Target, a phosphonate-transporting ATPase: MLKSGDAVLEFTDVSLRASVGMGLLLDRITFAIAPQTRLAIVGPSGAGKTSLLRLMNRLSDPDSGQIWYRQQPLSQYSVIELRRQIGLVMQDSKLLGQSVEETLCYPARLRGVGAAAARRTLQPWFERLKIPQDWFGRQTVELSMGQRQRVAIARTLATEPDIVLLDEPTAAQDMGYAQHLLTYLMDADKLNAVVMVNHQLELVADWATHVLHLQQGKLVSYQAASQVDWPLLKQRIIDAQQENDWQDDWDENP

Starting minibinder: MILSEETREHMRKIVAQAKEILKKQGIPNPSFDDILQVADFYNLYKGEEPGGTVDKVEKVLSE

Modelled complex:
């Protein structure tokens, strides 16, 4: 059981409205993340999973409630400082540099690291994340979605964040690489927490320490992974997704 | 959130830059998430970052 003073990241009655329209994206979300947590966020499409990640690094601010990072309100950190400590990798990652090398070196260069030193700091990350050396000179437009995501993960991890947030990081990867990534994240002791939105429940069942189940913007459960009834959880997500697909098919076939 | 005109003008420039970068990368009709990613990353490395980037991008795009 997590006590408040031990939390790395804590949500208390956090709500978020859509910027357009009248609906809630998240409705009074309360939970806390302990140090060394590997959190899987699961639920049907539209449940609020991406919105929850965006609140954790202040891409969004909540409409009500409070978020705490290392026992300080998230709002008291400068956004730049916070983004360096809590890194977010979106599902369809976009890269700023024209080349893979430029993309990967850019964060180090902004810290004042010279070009040769920046390249040296990247070498272990190529090996850790299985980025082939022949990608280094490629233009970013030559990369597939999965290749861009792999580069974006490396870019984020190379900044050595306190927390990493990953939105569907295995969805565009083959099974071998997906398992490699999950194993690497399990063994990354310097990360204080890893938070992952992932719909491939069989992959995360052995990886996660905790599971957060969202549905329709509400927290259905927050459990240690060892206490999860995985067949029941899977069926609940399938049922909720089928209901969403029925409504979307109806709206799209006027 | 009520944004000053100075903040709105800054975000318009950032969003326009994001759209141009994405167009050059072969994405002439970027999604909101595409624009958000590039705008946030670009704004971060230019040293100016207003809080609530999602809301600010949405507001500029709805103008």
């Amino acid at each position: 059981m997590l006590k408040s003073g031990d939390a790395v990241l804590e949500f208390t009655d956090v709500s978020l409205r859509a910027s357009v329209g009248m609906g809630l994206l998240l409705d009074r979300i309360t939970f806390a993340i302990a140090p060394q947590t590997r959190l899987a966020i699961v639920g049907p499409s539209g449940a609020g999973k991406t919105s929850l990640l965006r609140l954790m690094n202040r891409l969004s601010d909540p409409d009500s409630g409070q978020i705490w990072y290392r026992q300080q309100p998230l709002s008291q950190y400068s956004v730049i400082e916070l983004r360096r400590q809590i890194g977010l990798v979106m599902q369809d990652s976009k890269l700023l540099g024209q080349s893979v090398e430029e993309t990967l070196c850019y964060p180090a260069r902004l810290r004042g690291v010279g070009a040769a030193a920046a390249r040296r700091t990247l070498q272990p990350w190529f090996e850790r994340l299985k980025i082939p050396q022949d990608w280094f000179g490629r233009q970013t437009v030559e990369l597939s979605m999965g290749q861009r995501q792999r580069v974006a993960i490396a870019r984020t991890l190379a900044t050595e964040p306190d927390i990493v947030l990953l939105d569907e990081p295995t969805a565009a990867q083959d099974m071998g690489y997906a398992q490699h990534l999950l194993t690497y994240l399990m063994d990354a002791d310097k990360l204080n927490a890893v938070v992952m939105v992932n719909h491939q429940l069989e992959l995360v069942a052995d990886w996660a320490t905790h599971v957060l189940h969202l549905q329709q913007g509400k927290l259905v459960s927050y459990q240690a992974a060892s206490q999860v009834d995985w067949p029941l959880l899977k069926q609940r997500i399938i049922d909720a997704q089928q209901e969403n697909d029925w409504q979307d098919d109806w709206d799209e076939n006027p | 959130m009520i944004l000053s005109e100075e903040t709105r003008e800054h975000m318009r420039k950032i969003v326009a830059q994001a759209k141009e970068i994405l167009k050059k990368q072969g994405i002439p009709n970027p999604s909101f998430d595409d624009i958000l990613q590039v705008a946030d990353f670009y704004n971060l490395y230019k040293g100016e970052e207003p809080g609530g980037t999602v809301d600010k991008v949405e507001k500029v795009l709805s103008e």

All structures and outcomes here are computed predictions, not laboratory measurements.

## Round 1

Q: What does phenylalanine in place of Tyr45, in the binder's second helix, do?

A: Predicted affinity is lower, so the starting design remains the parent, the best design so far. Tyr45 rests against target Tyr106, Pro107 and Leu110. Phenylalanine lacks only the hydroxyl, which suggests that this group matters, but the variant cannot be placed reliably enough to show why.

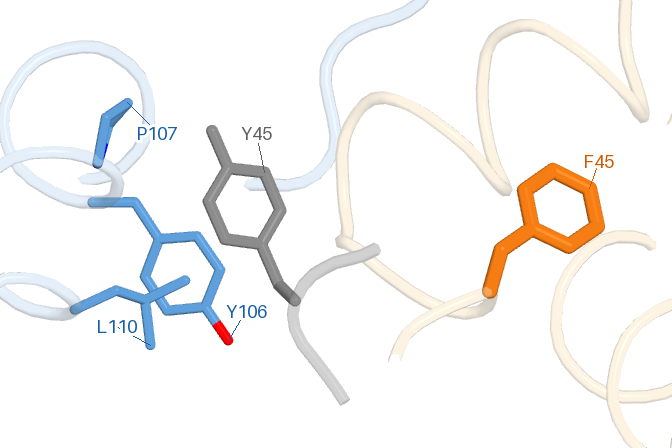
Phenylalanine (orange) in place of Tyr45 (gray), overlaid on the parent's pose, with target Tyr106, Pro107 and Leu110 (blue). Here and below, any dashes link polar atoms that lie close in one sampled model; a bond that most other predictions lack is treated as absent in the text.

## Round 2

Q: How does asparagine in place of Gln37, in the same helix, fare?

A: It is expected to reduce affinity. Gln37 lies against target Met90, Ser93 and Lys94 and hydrogen-bonds to the backbone of Asp92 and Lys94. The variant's pose is uncertain, but an amide on a side chain one carbon shorter may not reach that backbone.

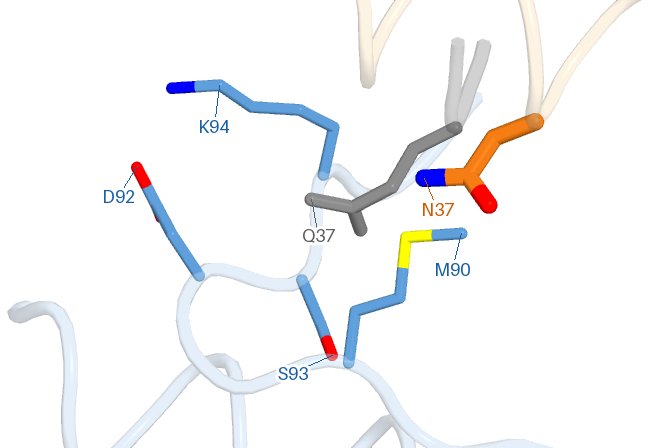
Asparagine in place of Gln37, with target Met90, Asp92, Ser93 and Lys94.

## Round 3

Q: What follows from aspartate in place of Phe41, one helical turn along?

A: Predicted affinity is far lower. Phe41 nestles against target Leu96, Tyr106 and Arg155. No dependable pose emerges with aspartate, but losing a broad nonpolar surface probably costs more than any attraction to the arginine repays.

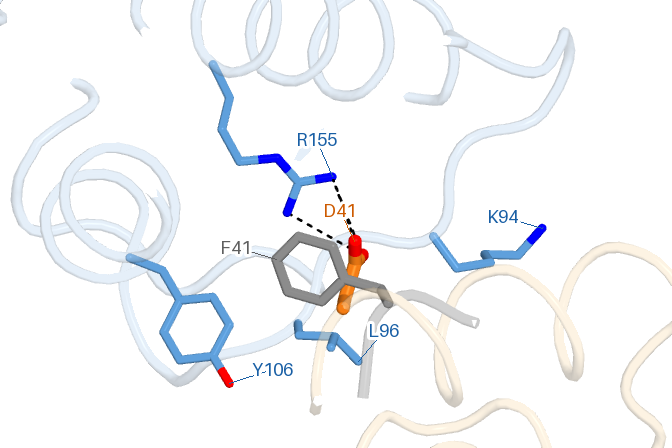
Aspartate in place of Phe41, with target Lys94, Leu96, Tyr106 and Arg155.

## Round 4

Q: What about asparagine in place of Asp40, also in helix 2?

A: Predicted affinity is about the same, and the parent stays. Asp40 touches target Leu59 and forms a salt bridge with Arg83. Neutral asparagine keeps the Leu59 contact and trades the bridge for a hydrogen bond to target Asn57, while binder Leu44 loses touch with Arg83. The gain and losses may roughly cancel.

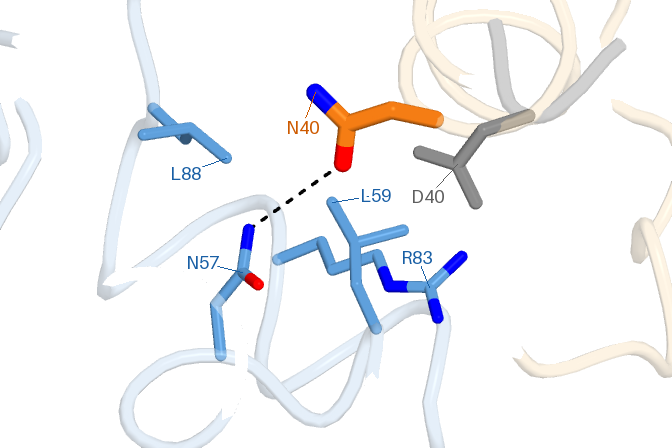
Asparagine in place of Asp40, with target Asn57, Leu59, Arg83 and Leu88.

## Round 5

Q: What happens with asparagine in place of Gln37 plus glutamine in place of Phe41?

A: The pair is expected to reduce affinity greatly, and its placement on the target is unclear. It shortens the amide side chain that reaches the target backbone and replaces the ring beside target Leu96 with a polar group. The drop exceeds that for Asn37 alone, suggesting that Gln41 adds harm.

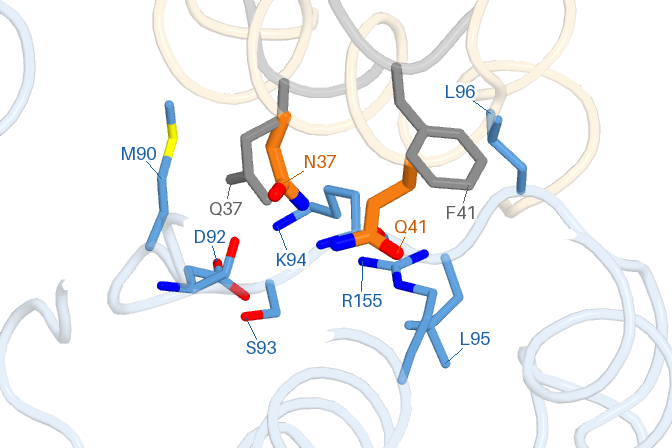
Asparagine and glutamine in place of Gln37 and Phe41, overlaid on the parent's pose, with target Met90, Asp92, Lys94, Leu96 and Arg155.

## Round 6

Q: How does asparagine in place of Phe41 fare on its own?

A: Predicted affinity falls steeply, and the model offers no trustworthy pose. Neutral asparagine fares as poorly as aspartate, so charge alone is an unlikely explanation. Both are small and polar, and presumably cannot replace the ring against target Leu96, Tyr106 and Arg155.

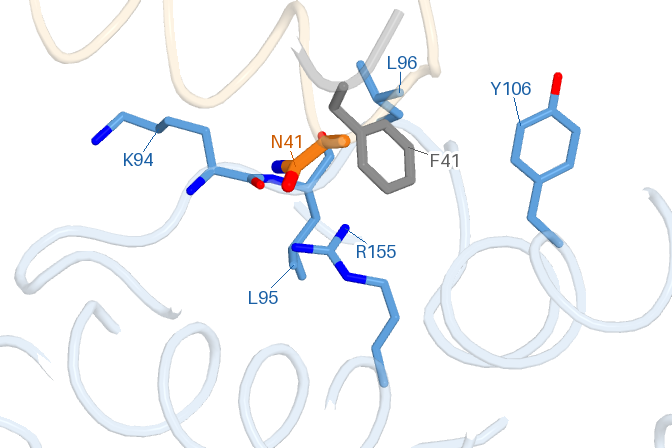
Asparagine in place of Phe41, overlaid on the parent's pose, with target Leu96, Tyr106 and Arg155.

## Round 7

Q: What comes of aspartate in place of both Gly47 and Glu49, in the loop after helix 2?

A: Little change in affinity is expected, and neither is kept. Gly47 grazes target Ile80 and Glu49 leans on Val79, whereas neither aspartate holds a steady contact. The binder shifts, and its Gln25, Ile27 and Asp33 lose interactions with target Leu95, Lys94 and Arg54, respectively. The contacts do not explain why this is tolerated.

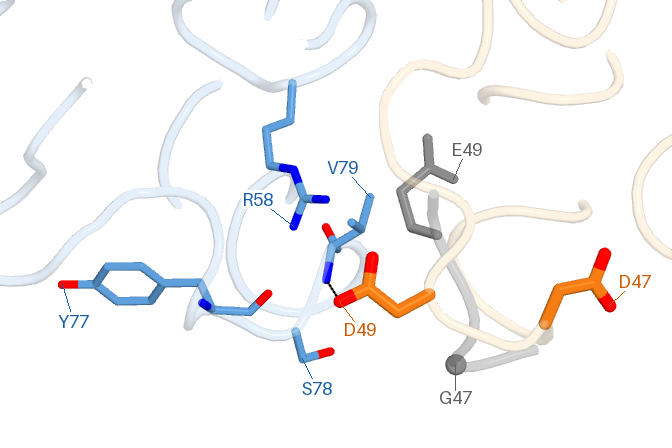
Aspartate in place of Gly47 and Glu49, with the parent overlaid on the new pose, near target Arg58, Tyr77, Ser78 and Val79.

## Round 8

Q: What does methionine in place of Leu44, in helix 2, do?

A: Predicted affinity holds roughly level, so leucine stays. Leu44 touches target Ile80 and Arg83. Methionine keeps only the arginine contact, and binder Phe41 parts from target Leu96. A flexible nonpolar side chain of similar size seems an adequate stand-in.

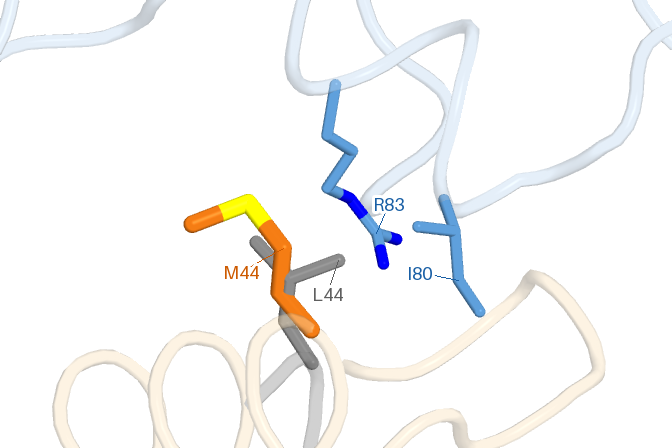
Methionine in place of Leu44, with target Ile80 and Arg83.

## Round 9

Q: What is the effect of threonine in place of Gln37?

A: A large loss of affinity is predicted, with no reliable pose. Threonine can form hydrogen bonds, but is probably too short to reach the backbone of target Asp92 and Lys94. Its branching next to the main chain also tends to suit helices poorly.

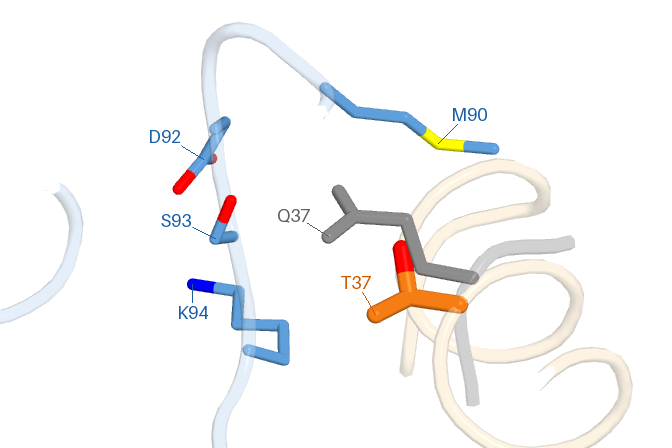
Threonine in place of Gln37, with target Met90, Asp92, Ser93 and Lys94.

## Round 10

Q: How does tyrosine in place of Asp40 fare?

A: It is expected to enhance affinity greatly, and this variant becomes the parent. The salt bridge to target Arg83 goes, but the ring lies against Leu59, Arg83 and Met90, and the tyrosine hydrogen-bonds to Asn57. Asparagine also bonded to Asn57 without benefit, so the broader packing is the likelier cause. Elsewhere, binder Gln25 meets target Thr140, while binder Gln37 and Gly52 gain hydrogen bonds to the backbone of target Gln91 and Arg58, respectively.

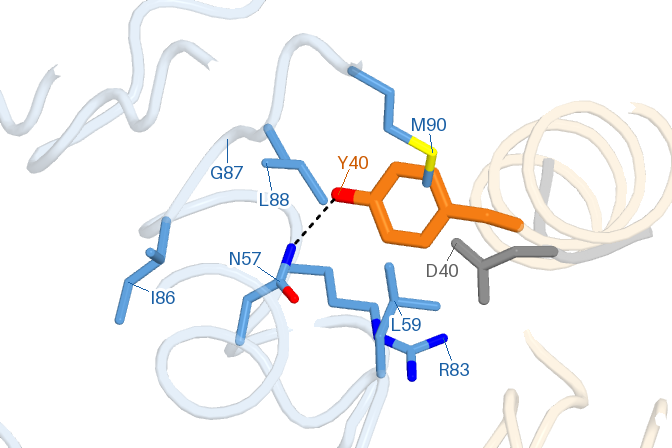
Tyrosine in place of Asp40, with target Asn57, Leu59, Arg83 and Met90.

## Round 11

Q: What happens in the loop with aspartate in place of Gly47 and arginine in place of Gly52?

A: Predicted affinity is lower. Position 47 skims target Ile80 either way. Gly52 uses its backbone to hydrogen-bond with target Arg58 and Asp61, whereas arginine merely rests against Asp61. Binder Gln25 also leaves target Thr140. The lost bonds may be responsible, but neither substitution is tested alone.

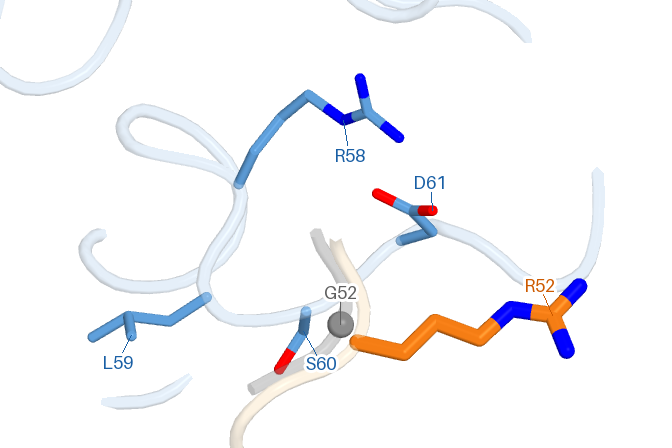
Arginine in place of Gly52, with target Arg58, Leu59, Ser60 and Asp61.

## Round 12

Q: What about tryptophan in place of Asp34, early in helix 2?

A: Predicted affinity barely moves, and the parent is unchanged. Asp34 forms a salt bridge with target Lys94 but sits near the like-charged Asp92. Tryptophan still lies against Lys94, while binder Asp33 takes over both the bridge and the repulsion, which may explain the even result. Binder Leu22 and Ile27 lose their contact with Lys94.

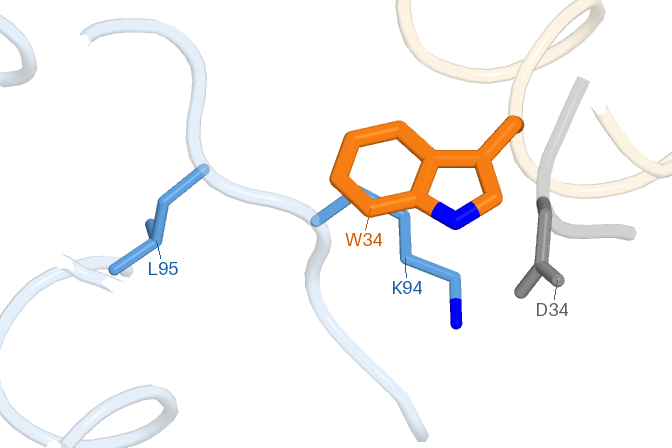
Tryptophan in place of Asp34, with target Lys94 and Leu95.

## Round 13

Q: What results from glutamate in place of Phe41 together with alanine in place of loop residue Gly51?

A: Together they are expected to reduce affinity. In this parent Phe41 leans on target Arg155. Glutamate forms a salt bridge with it and touches Leu96, but binder Gln25 and Gln37 lose hydrogen bonds to target Gly97 and Gln91, respectively. Position 51 only brushes the target before and after. A cost for polarity at 41 would fit earlier rounds, though alanine may contribute.

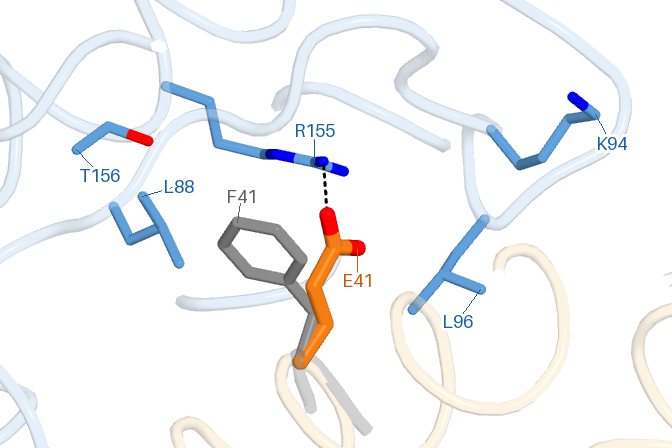
Glutamate in place of Phe41, with target Leu88, Lys94, Leu96 and Arg155.

## Round 14

Q: What does valine in place of Tyr40 do?

A: Predicted affinity drops. Valine keeps contact with target Leu59 but gives up Arg83, Met90 and the hydrogen bond to Asn57. The contacts that binder Gln25, Gln37 and Gly52 gained with tyrosine also vanish. Being nonpolar is apparently not enough without the size to span this patch.

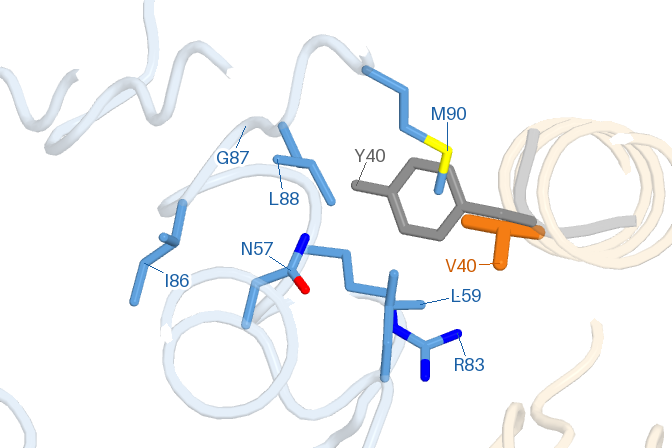
Valine in place of Tyr40, with target Asn57, Leu59, Arg83 and Met90.

## Round 15

Q: How does isoleucine in place of Gln37 fare?

A: It is expected to reduce affinity sharply. Isoleucine still touches target Met90 and Lys94, but loses Ser93, and its hydrocarbon side chain cannot hydrogen-bond to the backbone of Gln91, Asp92 or Lys94. Taken with asparagine and threonine, this suggests that the site needs both glutamine's length and its polar tip.

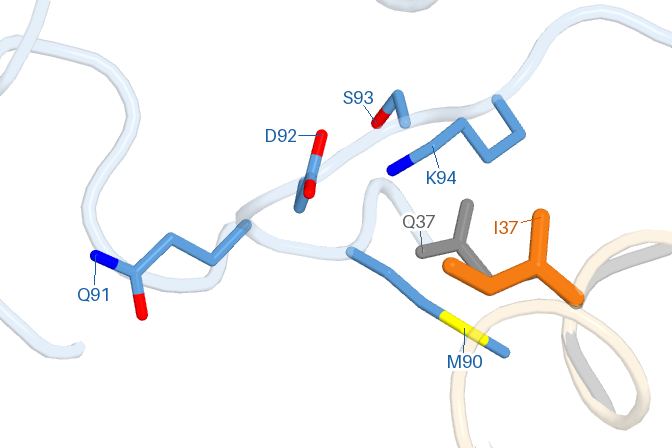
Isoleucine in place of Gln37, with target Met90, Gln91, Asp92, Ser93 and Lys94.

## Round 16

Q: What comes of lysine in place of Gln17, in helix 1, with leucine in place of Phe41?

A: Predicted affinity is higher, and both pass into the new parent. Gln17 has no steady partner, and lysine only grazes target Tyr106. Leucine keeps phenylalanine's contact with target Arg155 and adds Leu96. Nearby, binder Tyr45 gains a hydrogen bond to Arg155, and binder Tyr40 trades target Met90 for Leu88. A better nonpolar fit at 41 is plausible, but the two substitutions' effects cannot be separated.

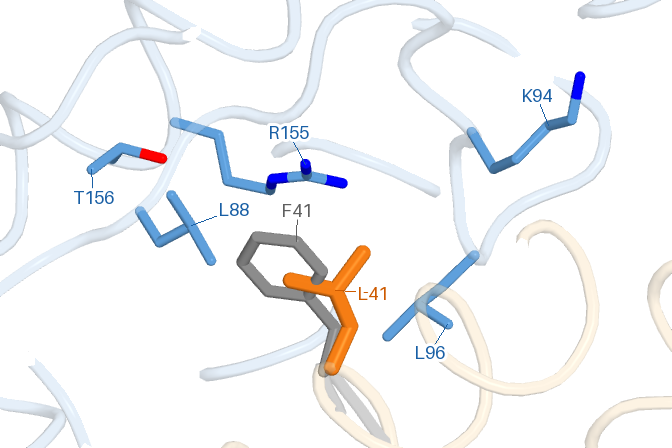
Leucine in place of Phe41, with target Leu88, Lys94, Leu96 and Arg155.

## Round 17

Q: What is the effect of glutamine in place of Asp55, in helix 3?

A: Affinity is predicted to be lower. Asp55 has no lasting target contact in this parent, whereas glutamine touches target Ser60 and hydrogen-bonds to the backbone of Asp61. However, binder Leu41 parts from target Leu96, and binder Glu49 loses hydrogen bonds to target Ser78 and Ile80. These losses may outweigh the gains, though new packing elsewhere leaves the explanation uncertain.

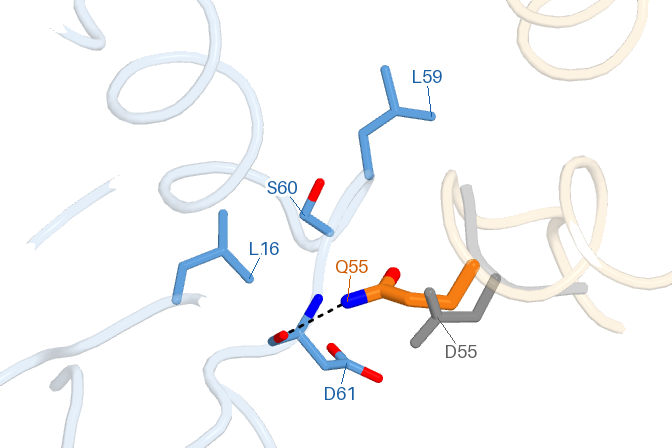
Glutamine in place of Asp55, with target Leu16, Leu59, Ser60 and Asp61.

## Round 18

Q: What happens with valine in place of Gly52, in the loop before helix 3?

A: It is expected to enhance affinity and is kept. Glycine and valine both hydrogen-bond through their backbone to target Arg83, so the local contact does not explain the gain. Binder Ile27 and Leu36 regain target Lys94 and Leu59, respectively, and binder Tyr40 returns from target Leu88 to Met90. Valine might stiffen the loop helpfully, but similar packing appears with Gln55 without benefit.

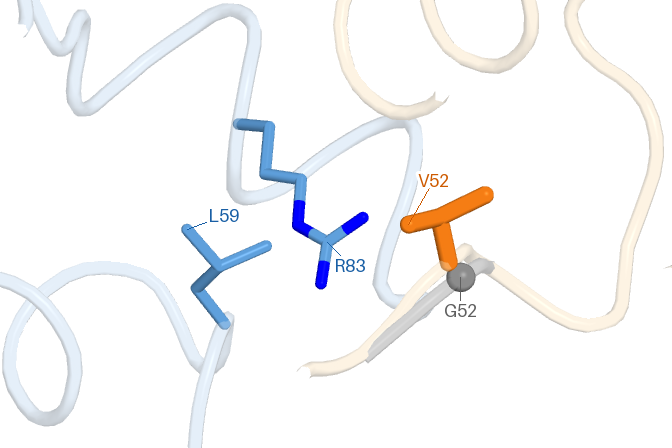
Valine in place of Gly52, with target Leu59 and Arg83.

## What the predictions favor

The best design overall carries Lys17, Tyr40, Leu41 and Val52, and its predicted affinity is far higher than the starting design's.

Its sequence: MILSEETREHMRKIVAKAKEILKKQGIPNPSFDDILQVAYLYNLYKGEEPGVTVDKVEKVLSE

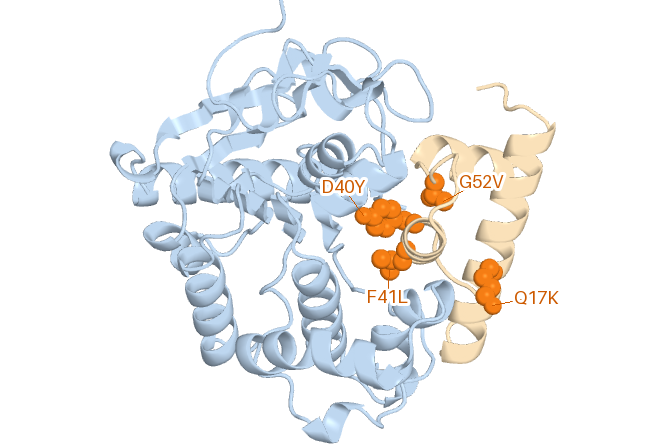
The final complex, with the target pale blue, the binder pale orange and the side chains that differ from the start as orange spheres.

The binder's second helix carries the modelled interface. At position 37 the predictions favor glutamine, whose amide reaches the backbone of target Asp92 and Lys94. At 40 they favor tyrosine, large enough to cover target Leu59, Arg83 and Met90 while bonding to Asn57. Position 41 suits a nonpolar side chain, leucine or phenylalanine, beside target Leu96 and Arg155, and position 45 does better with tyrosine's hydroxyl than without it. In the following loop, valine is preferred to glycine at 52. Positions 34, 44, 47 and 49 each tolerate a change without gaining from it.

The predictions argue against shorter or nonpolar side chains at 37, polar or acidic ones at 41, small ones at 40 and glutamine at 55. Arginine at 52 is doubtful, though it is tested only in a pair. A new salt bridge or hydrogen bond does not ensure higher predicted affinity, particularly when existing contacts are lost along the way.